The target is a Yippee domain-containing protein from Streptosporangiales.

Target sequence: MTKPETSRARRRQATRIMPAFNGLTLSEPFTCPNCHQHYGQVIQFTYGYVRQIDYEIGDTIVWEFGPPDDEGVPEAGRVYVEAILEGACSHCGRLLPWPRSAFEIELRKDAIVAARPGIHHMTHTREDRWVVAEP

Starting minibinder sequence: MLLVEEVKDDDGTARLTFEDEENKVRITARVEGNVVTLIIRDENGNVLDEETYTLSVPIPPDRPSRPAYQAVYIYYKRVRPLLRR

A model of the two together, with the target as the first chain:
């Protein structure tokens, strides 16, 4: 039997805390699927000490307080982190809604080793913003 | 969807309007202080949904529209799957 409140989950006004994001500059610009020009080169994610810190591939995640105040698992062997393409296309103004804006970041012992478009190791049914693949 | 309006005021407020042609709605994101309000309207202007987000960090002065984009992302990932439509 379906519960009415559960099947009609929050379509009314809600107040939510919006977490901050850190930024990661991709090694190459992302190509807009609409206009085929440079969309942008930055993706956003919530992991580590989250204070709008700007990262590049190869950087090491910054920790300030450690979990649970910081997001994630310090020094984990391999972590996949959910990320999203920042903003609308710089050329045509198209905004890609989730999941077309999705990127997945790979971390090894806090080092940012790669980022690729799509969802590959994160599940659609999870609310987690990261998954620890190797502790 | 397409950004069809972006207005930035001197006091750090911003308003962005998106047309979601696939779902036939118009989304207005208003940034004021540390608060972002999304209003989702149908083609006739009827309000279908409204969400309020409180930022956990200050708005960067050089990026006043950033919280609006983030709110739309959260809405489409966390909230929209729960709509009746």
């Amino acid at each position: 039997m379906t519960k009415p409140e559960t099947s009609r989950a929050r379509r009314r006004q809600a107040t939510r805390i919006m977490p901050a994001f850190n930024g990661l500059t991709l090694s190459e610009p992302f190509t807009c699927p609409n206009c085929h020009q440079h969309y942008g080169q930055v993706i956003q994610f919530t992991y580590g000490y989250v204070r709008q810190i700007d990262y590049e591939i190869g950087d090491t995640i910054v920790w300030e307080f450690g979990p649970p105040d910081d997001e994630g698992v310090p020094e984990a062997g391999r972590v996949y982190v959910e990320a999203i393409l920042e903003g609308a296309c710089s050329h045509c103004g198209r905004l890609l809604p989730w999941p077309r804006s999705a990127f997945e970041i790979e971390l090894r012992k806090d080092a940012i080793v790669a980022a690729r478009p799509g969802i590959h190791h994160m599940t659609h049914t999870r609310e987690d913003r990261w998954v620890v693949a190797e502790p | 969807m397409l950004l069809v309006e972006e207005v930035k005021d001197d006091d750090g407020t911003a308003r962005l309007t998106f047309e979601d042609e696939e779902n036939k709605v118009r989304i207005t994101a208003r940034v004021e202080g540390n608060v972002v309000t999304l209003i989702i309207r149908d083609e006739n202007g009827n309000v279908l949904d409204e969400e309020t987000y409180t930022l956990s960090v200050p708005i960067p002065p050089d990026r006043p529209s950033r919280p609006a984009y983030q709110a739309v992302y959260i809405y489409y990932k966390r909230v929209r799957p729960l709509l009746r439509r």

Every structure and binding outcome here is predicted by computation; none has been measured.

## Step 1: Two helix positions

What do Pro67Val and Lys77Arg do to the binder? Predicted affinity holds about steady. Val67 rests against target Phe21. Arg77 keeps lysine's salt bridge to target Glu82, but trades packing against Glu82 and Trp98 for a hydrogen bond to the target backbone at Arg126. Gains and losses may cancel. The starting design remains the parent sequence, the best so far, on which the next swaps are made.

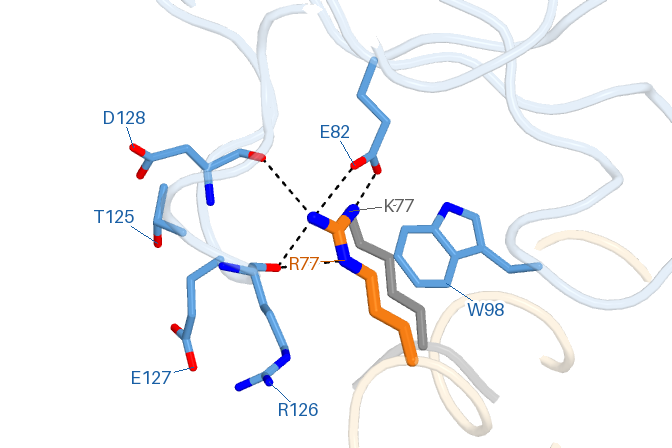
Lys77Arg is shown near target Glu82, Trp98 and Arg126, with the old side chain gray, the new one orange and target residues blue. Here and below, any dashes link polar atoms that lie close in one sampled model; only those that persist from model to model count as bonds in the text.

## Step 2: First strand and helix

How does the binder fare with Leu2Ala, Tyr69His and Leu82Met? Predicted affinity falls, and the complex cannot be modelled reliably. In the parent sequence, Tyr69 lies against target Gly87, Ala88 and Leu95, whereas Leu2 only grazes the target and Leu82 makes no lasting contact. Shrinking the ring at position 69 is therefore a plausible, unproven cause.

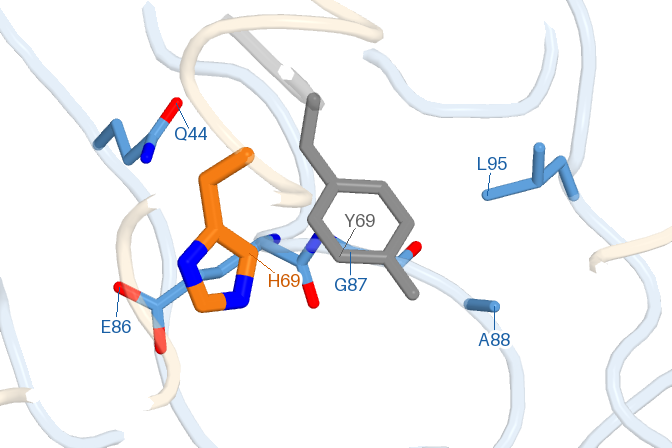
Tyr69His is shown with target Gly87, Ala88 and Leu95.

## Step 3: Methionine and leucine

What follows from Leu2Met and Arg78Leu? Predicted affinity is essentially unchanged. On the binder's first strand, Met2 settles against target Gly93 and Arg94, which leucine only brushes. In the helix, Leu78 reaches target Arg126, where arginine has no regular partner. Extra contacts evidently need not improve a design, and neither swap is kept.

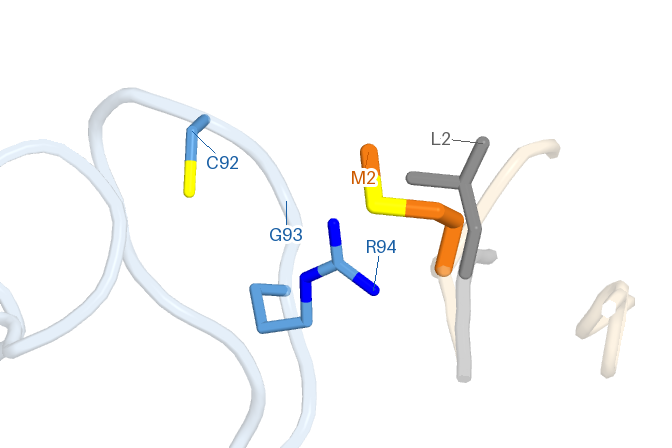
Leu2Met appears beside target Cys92, Gly93 and Arg94.

## Step 4: Two charged residues

What happens with Glu50His and Arg66Gly? Predicted affinity falls, leaving the binder's placement uncertain. Glu50, on the fifth strand, only skims target residues 12 to 14, but Arg66 forms a salt bridge with target Glu86. Glycine removes that charge and tends to loosen helices, which could explain the result, although the swaps are not separated.

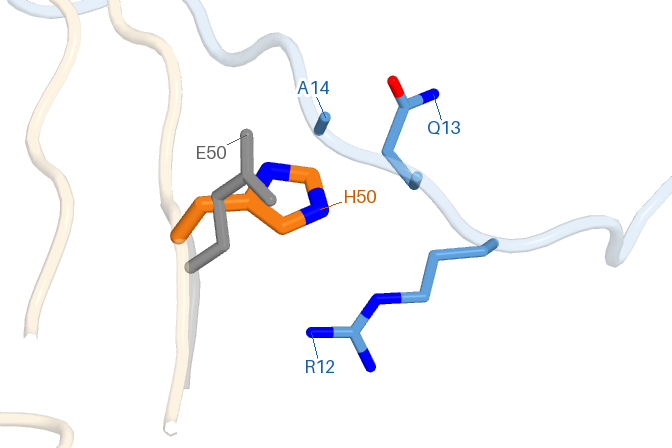
Glu50His is drawn with target Arg12, Gln13 and Ala14.

## Step 5: Second and fifth strands

How do Phe18Tyr and Glu50Leu compare with the parent sequence? They lower predicted affinity, and no dependable binding arrangement emerges. Binder Phe18 normally touches target Leu95, and an added hydroxyl may suit that nonpolar contact poorly. Leucine at position 50 also removes a negative charge near target Arg12, so either swap could be responsible.

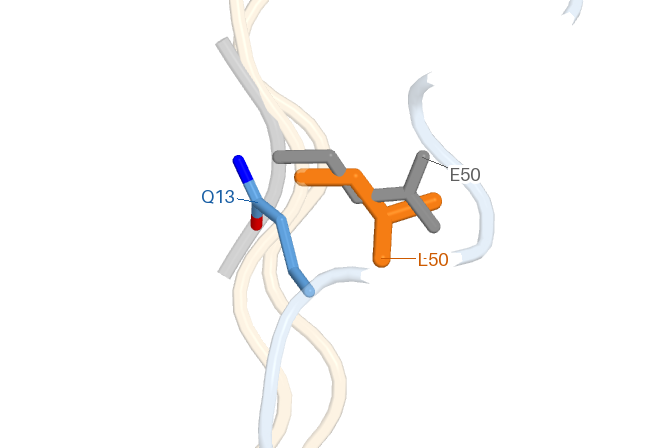
Glu50Leu is shown next to target Gln13.

## Step 6: Neighboring glutamates

What comes of Glu50Ala, Glu51Trp and Leu83Met? Predicted affinity stays about level. Glu51 gives up its salt bridge to target Arg16, but tryptophan lies against the same arginine, perhaps compensating, since aromatic rings pair well with positive groups. Ala50 hardly reaches target Arg12, and position 83 has no steady contact before or after. The parent sequence stands.

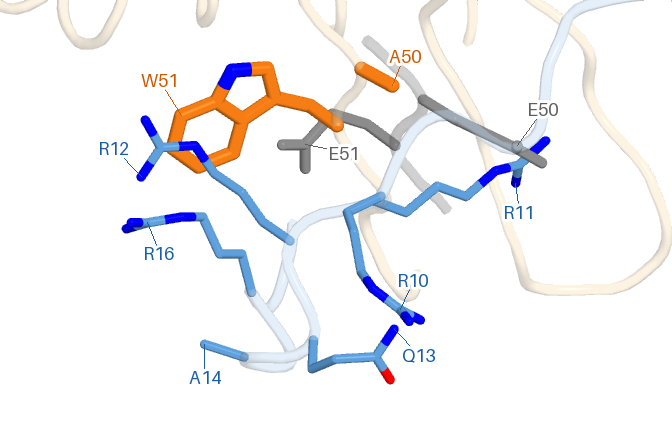
Glu51Trp and Glu50Ala appear with target Arg12, Gln13, Ala14 and Arg16.

## Step 7: Fifth strand and helix end

Do Glu50Asp, Tyr76His and Leu83Arg shift the prediction? Predicted affinity barely moves. Tyr76 packs against target Pro97, while the smaller histidine only grazes Pro97 and Trp98. Neither Asp50 nor Arg83 engages the target consistently. Close packing at position 76 seems dispensable in this combination, but the swaps are not carried forward.

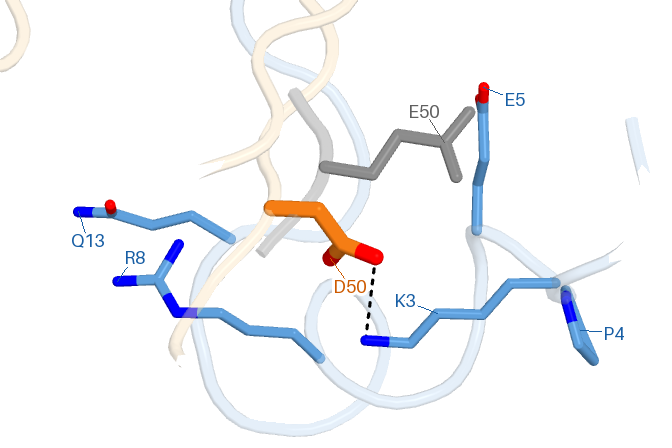
Glu50Asp is drawn with target Lys3, Arg8 and Gln13.

## Step 8: Fifth strand and following loop

What is the effect of Tyr53Phe, Thr54Gln and Ile59Val? Predicted affinity rises, and all three enter the parent sequence. Phe53 lies against target Arg16 and Met18, just as tyrosine does. Gln54 preserves the backbone hydrogen bonds to those residues and the contact with target Ile17, while position 59 still has no steady partner. Elsewhere, target Gln52 now hydrogen-bonds to binder Arg66 instead of Pro58. These small differences do not clearly explain the gain.

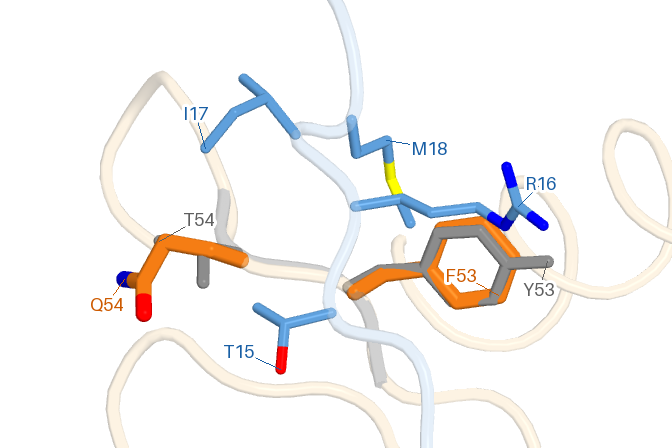
Thr54Gln and Tyr53Phe are shown along target Thr15, Arg16, Ile17 and Met18.

## Step 9: Two isoleucines

Where do Gln54Ile and Arg78Ile take the design? Predicted affinity rises, so both are kept. Ile54 retains the backbone bonds and touches target Thr15 as well as Ile17; its branched shape is also well suited to a strand. In the helix, Arg78 sits near the like charge of target Arg16, whereas Ile78 leans on target Arg126. Better strand packing, relief of repulsion or both may account for the rise.

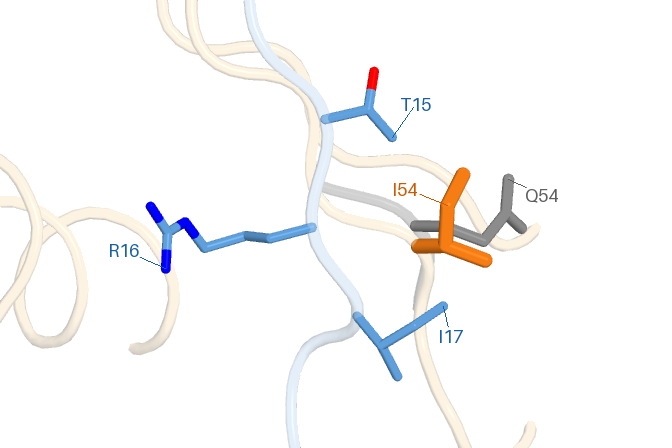
Gln54Ile appears beside target Thr15, Arg16 and Ile17.

## Step 10: Charges in the helix

What do Ile74Glu and Lys77Arg bring? Predicted affinity falls sharply. This is despite a new salt bridge from Glu74 to target Arg129 and a retained one from Arg77 to target Glu82. Glu74 puts a charge against nonpolar target Met18, previously met by isoleucine, and Arg77 approaches the like charge of Arg129. Since Lys77Arg is tolerated in step 1, partly burying the glutamate is the likelier problem.

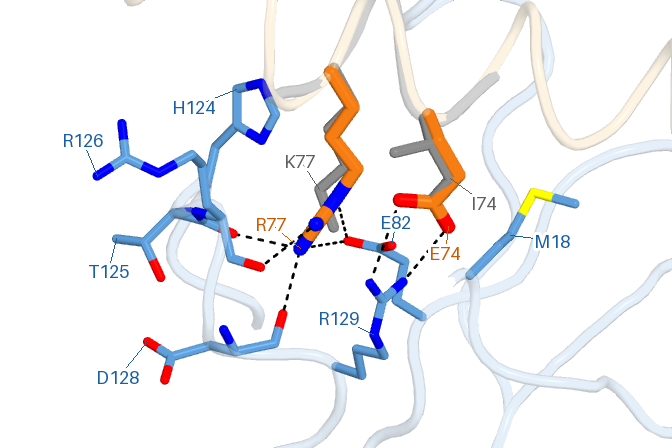
Lys77Arg and Ile74Glu are drawn with target Met18, Glu82, Arg126 and Arg129.

## Step 11: Early turns of the helix

How does the binder respond to Pro67Val and Gln70Arg? Its predicted affinity rises, making this the new parent sequence. Proline only brushes target Met18, while Val67 packs against target Phe21. Arg70 keeps glutamine's packing against target Met18, Phe21 and Gln44, but moves its hydrogen bond from Gln44 to Thr46. Binder Arg63 also gains a salt bridge to target Asp54. Arginine's long stem and polar tip may suit this mixed surface, though neither swap is tested alone.

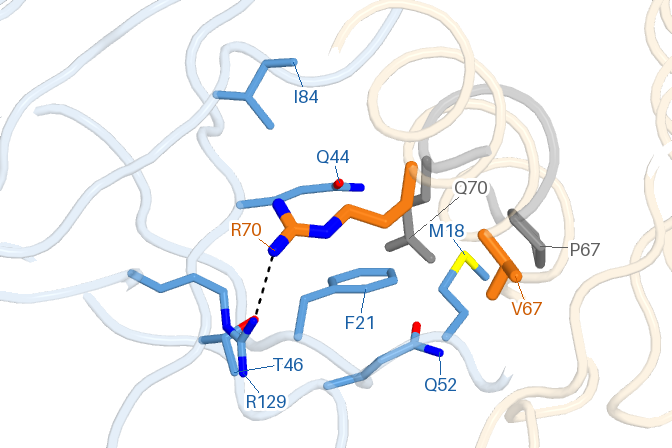
Gln70Arg and Pro67Val are shown with target Met18, Phe21, Gln44 and Thr46.

## Step 12: Side-chain size in the helix

What results from Ala71Tyr and Lys77Ala? Predicted affinity falls steeply, with no trustworthy model of the complex. In the parent sequence, Ala71 fits against target Met18, where tyrosine may be too bulky. Alanine at position 77 cannot supply lysine's salt bridge to target Glu82 and is unlikely to reach target Trp98. Either change could disrupt the interface.

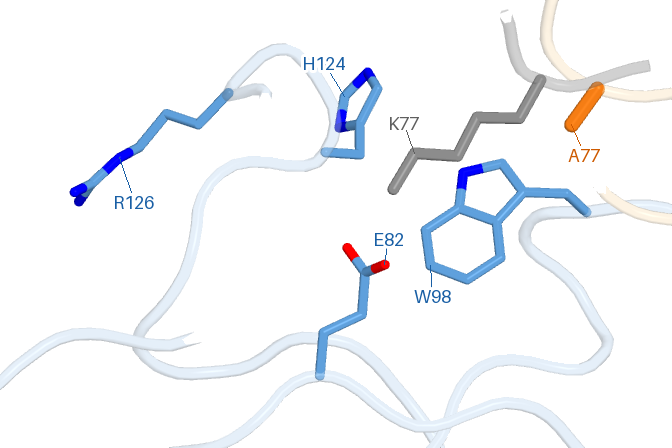
Lys77Ala is overlaid on the earlier design's pose, near target Glu82, Trp98 and Arg126.

## Step 13: Loop and helix

What about Val57Leu together with Ala71Arg? There is a large fall in predicted affinity, and again the binder cannot be placed with confidence. Val57 normally rests on target Arg51, and both swaps add bulk at existing contacts. Two large replacements for Ala71 now accompany steep falls, suggesting little room beside target Met18, although each comes with another swap.

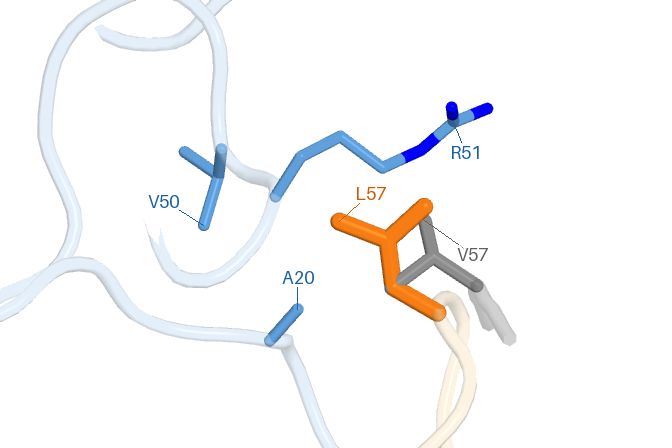
Val57Leu is superimposed on the earlier design's pose, beside target Ala20, Val50 and Arg51.

## Step 14: Positions 48 and 66

How do Leu48Met and Arg66Leu play out? Predicted affinity falls a long way. In the parent sequence, Arg66 forms salt bridges with target Asp54 and Glu86 and lies against target Phe21. Leucine keeps only a packing contact with Glu86, and binder Arg63 loses its own bridge to Asp54. Met48 merely grazes target Arg12, so lost charge pairing is the more probable explanation.

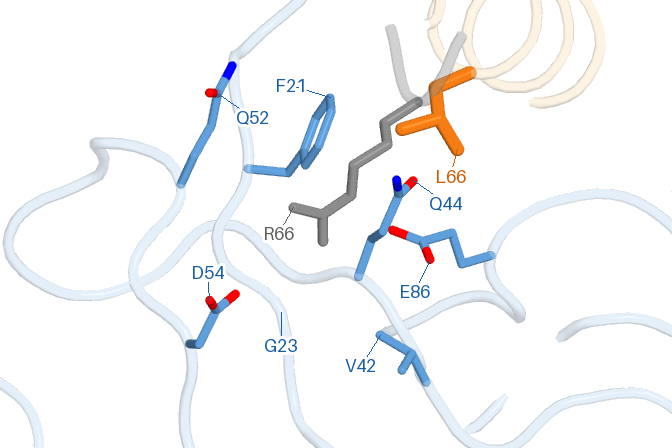
Arg66Leu appears among target Phe21, Gln44, Asp54 and Glu86.

## Step 15: Two aromatic swaps

What changes with Glu50Trp and Tyr73His? Predicted affinity rises, and the parent sequence takes both. Where Glu50 scarcely meets the target, Trp50 packs against target Gln13 and makes backbone hydrogen bonds with Arg12 and Ala14, extending the strand pairing. Binder Asp49 and Glu51 gain salt bridges to target Arg12. His73 stays against target Ile84 and Trp98 but lacks tyrosine's hydrogen bond to Glu82. The longer pairing may help, but the credit cannot be divided.

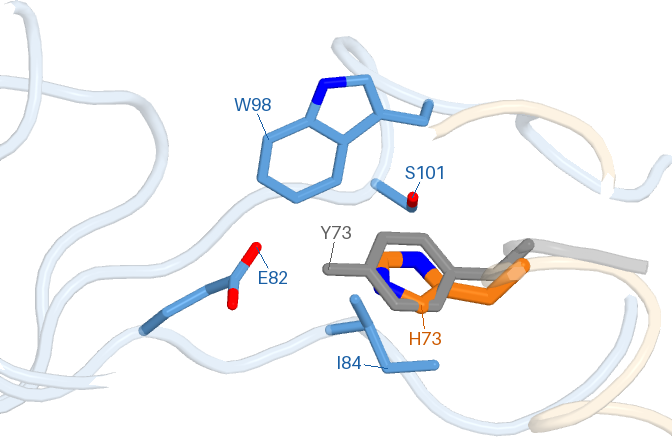
Tyr73His is drawn with target Glu82, Ile84, Trp98 and Ser101.

## Step 16: Positions 21 and 66

How does the design fare with Glu21Lys and Arg66Tyr? Predicted affinity falls markedly. Reversing the charge at loop position 21 removes a salt bridge to target Arg94. Tyr66 lies against target Phe21, Gln52 and Glu86, but cannot replace arginine's bridges to Asp54 and Glu86. Glycine, leucine and tyrosine at position 66 all accompany losses, which suggests that its positive charge matters.

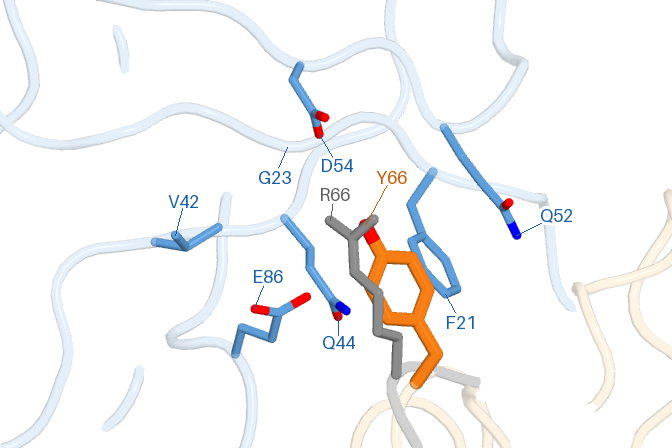
Arg66Tyr is shown among target Phe21, Gln52, Asp54 and Glu86.

## Step 17: Two loops

What do Glu21Pro and Val57Ile do together? They bring predicted affinity down. Proline forfeits the salt bridge to target Arg94. Ile57 keeps valine's contacts with target Ala20 and Arg51 and adds Val50. The missing bridge is the visible loss, but a cost from the larger residue at position 57 cannot be excluded.

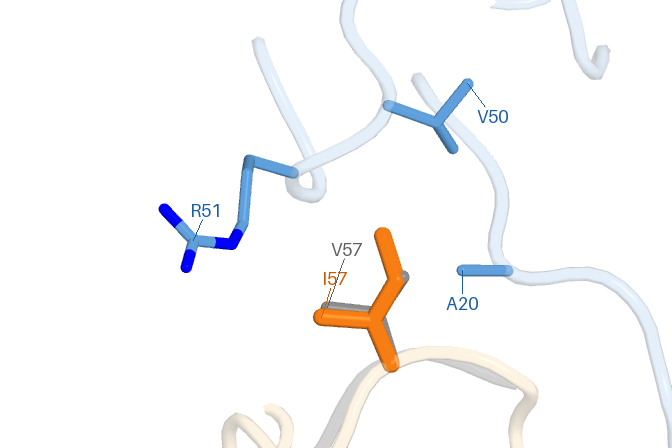
Val57Ile appears next to target Ala20, Val50 and Arg51.

## Step 18: Strand and loop

What happens when Trp50Glu accompanies Val57Ile? Predicted affinity falls heavily. Yet Glu50 keeps the backbone bonds to target Arg12 and Ala14, still touches target Gln13 and adds a hydrogen bond to it. Ile57 meets target Ala20 and Arg51, as valine does. Binder Leu83 loses contact with target Arg12, but the contacts do not explain so large a fall.

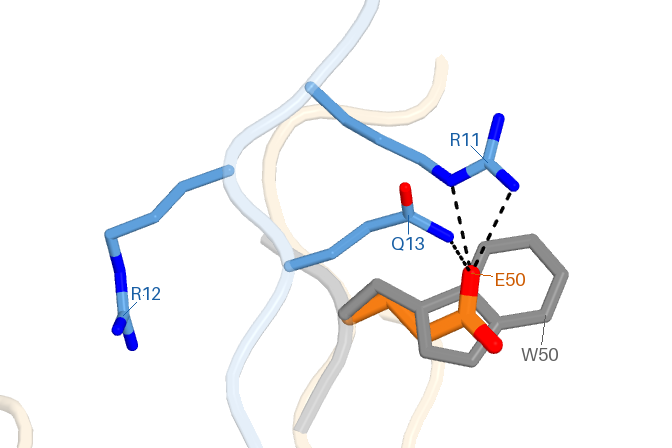
Trp50Glu is drawn beside target Arg11, Arg12 and Gln13.

## Step 19: Acids on the fifth strand

And what if Trp50Glu is paired with Glu51Asp? Predicted affinity remains much the same, and the parent sequence is retained. Glu50 preserves the backbone pairing, while the shorter Asp51 bridges to target Arg16 but no longer to Arg12. Tryptophan thus seems unnecessary for the pairing. This points tentatively to Val57Ile in step 18, and cautions against crediting Trp50 alone in step 15.

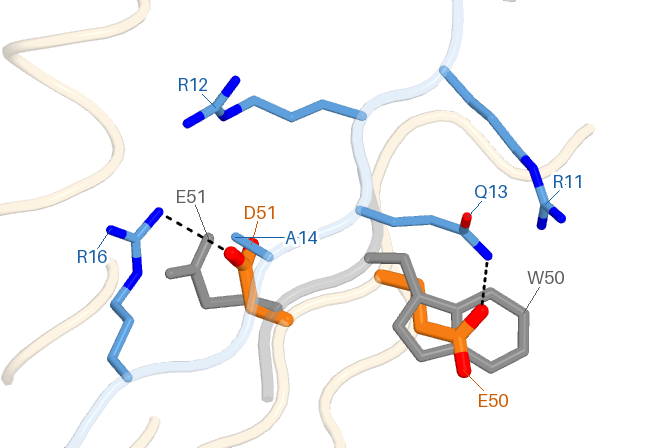
Trp50Glu and Glu51Asp are shown with target Arg12, Gln13, Ala14 and Arg16.

## What this target wants from a binder

The best design comes from step 15, with predicted affinity far above that of the start. It carries Glu50Trp, Tyr53Phe, Thr54Ile, Ile59Val, Pro67Val, Gln70Arg, Tyr73His and Arg78Ile.

Final sequence: MLLVEEVKDDDGTARLTFEDEENKVRITARVEGNVVTLIIRDENGNVLDWETFILSVPVPPDRPSRVAYRAVHIYYKIVRPLLRR

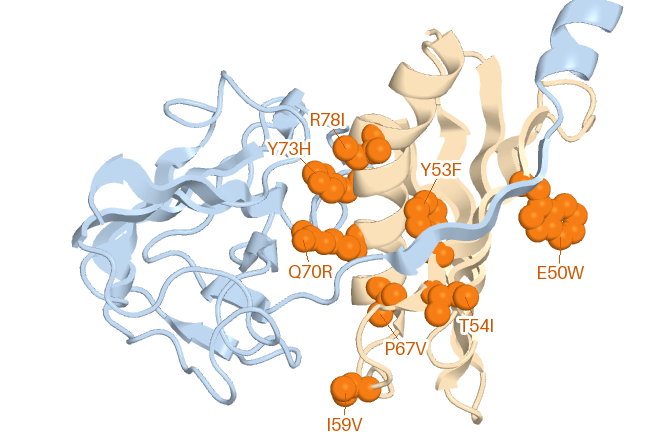
The whole final complex is shown with the target pale blue, the binder pale orange and side chains that differ from the start as orange spheres.

The predictions favor a binder that pairs backbones with the target in two places: binder positions 50 to 56 along target residues 12 to 18, and binder Met1 and Leu3 with target Leu95 and Gly93. On the longer stretch, nonpolar Phe53 and Ile54 suit the surface from target Thr15 to Met18, while position 50 accepts several side chains.

Along the helix, they favor nonpolar residues at 67, 71 and 74 around target Met18 and Phe21, with 71 kept small and a long, polar-tipped arginine at 70. A ring at 73 covers target Ile84 and Trp98, Phe18 and Tyr69 meet target Leu95, and an uncharged residue at 78 rests on target Arg126. Complementary charges surround this packing: binder Arg66 with target Asp54 and Glu86, binder Lys77 with target Glu82, binder Glu21 with target Arg94, and acids at binder 49 and 51 with target Arg12 and Arg16.

The predictions disfavor removing the charges at binder positions 21, 66 and 77, enlarging Val57 or Ala71, and placing an acid at 74. Because every step combines swaps, these preferences are inferences, strongest where several variants agree, as at Arg66.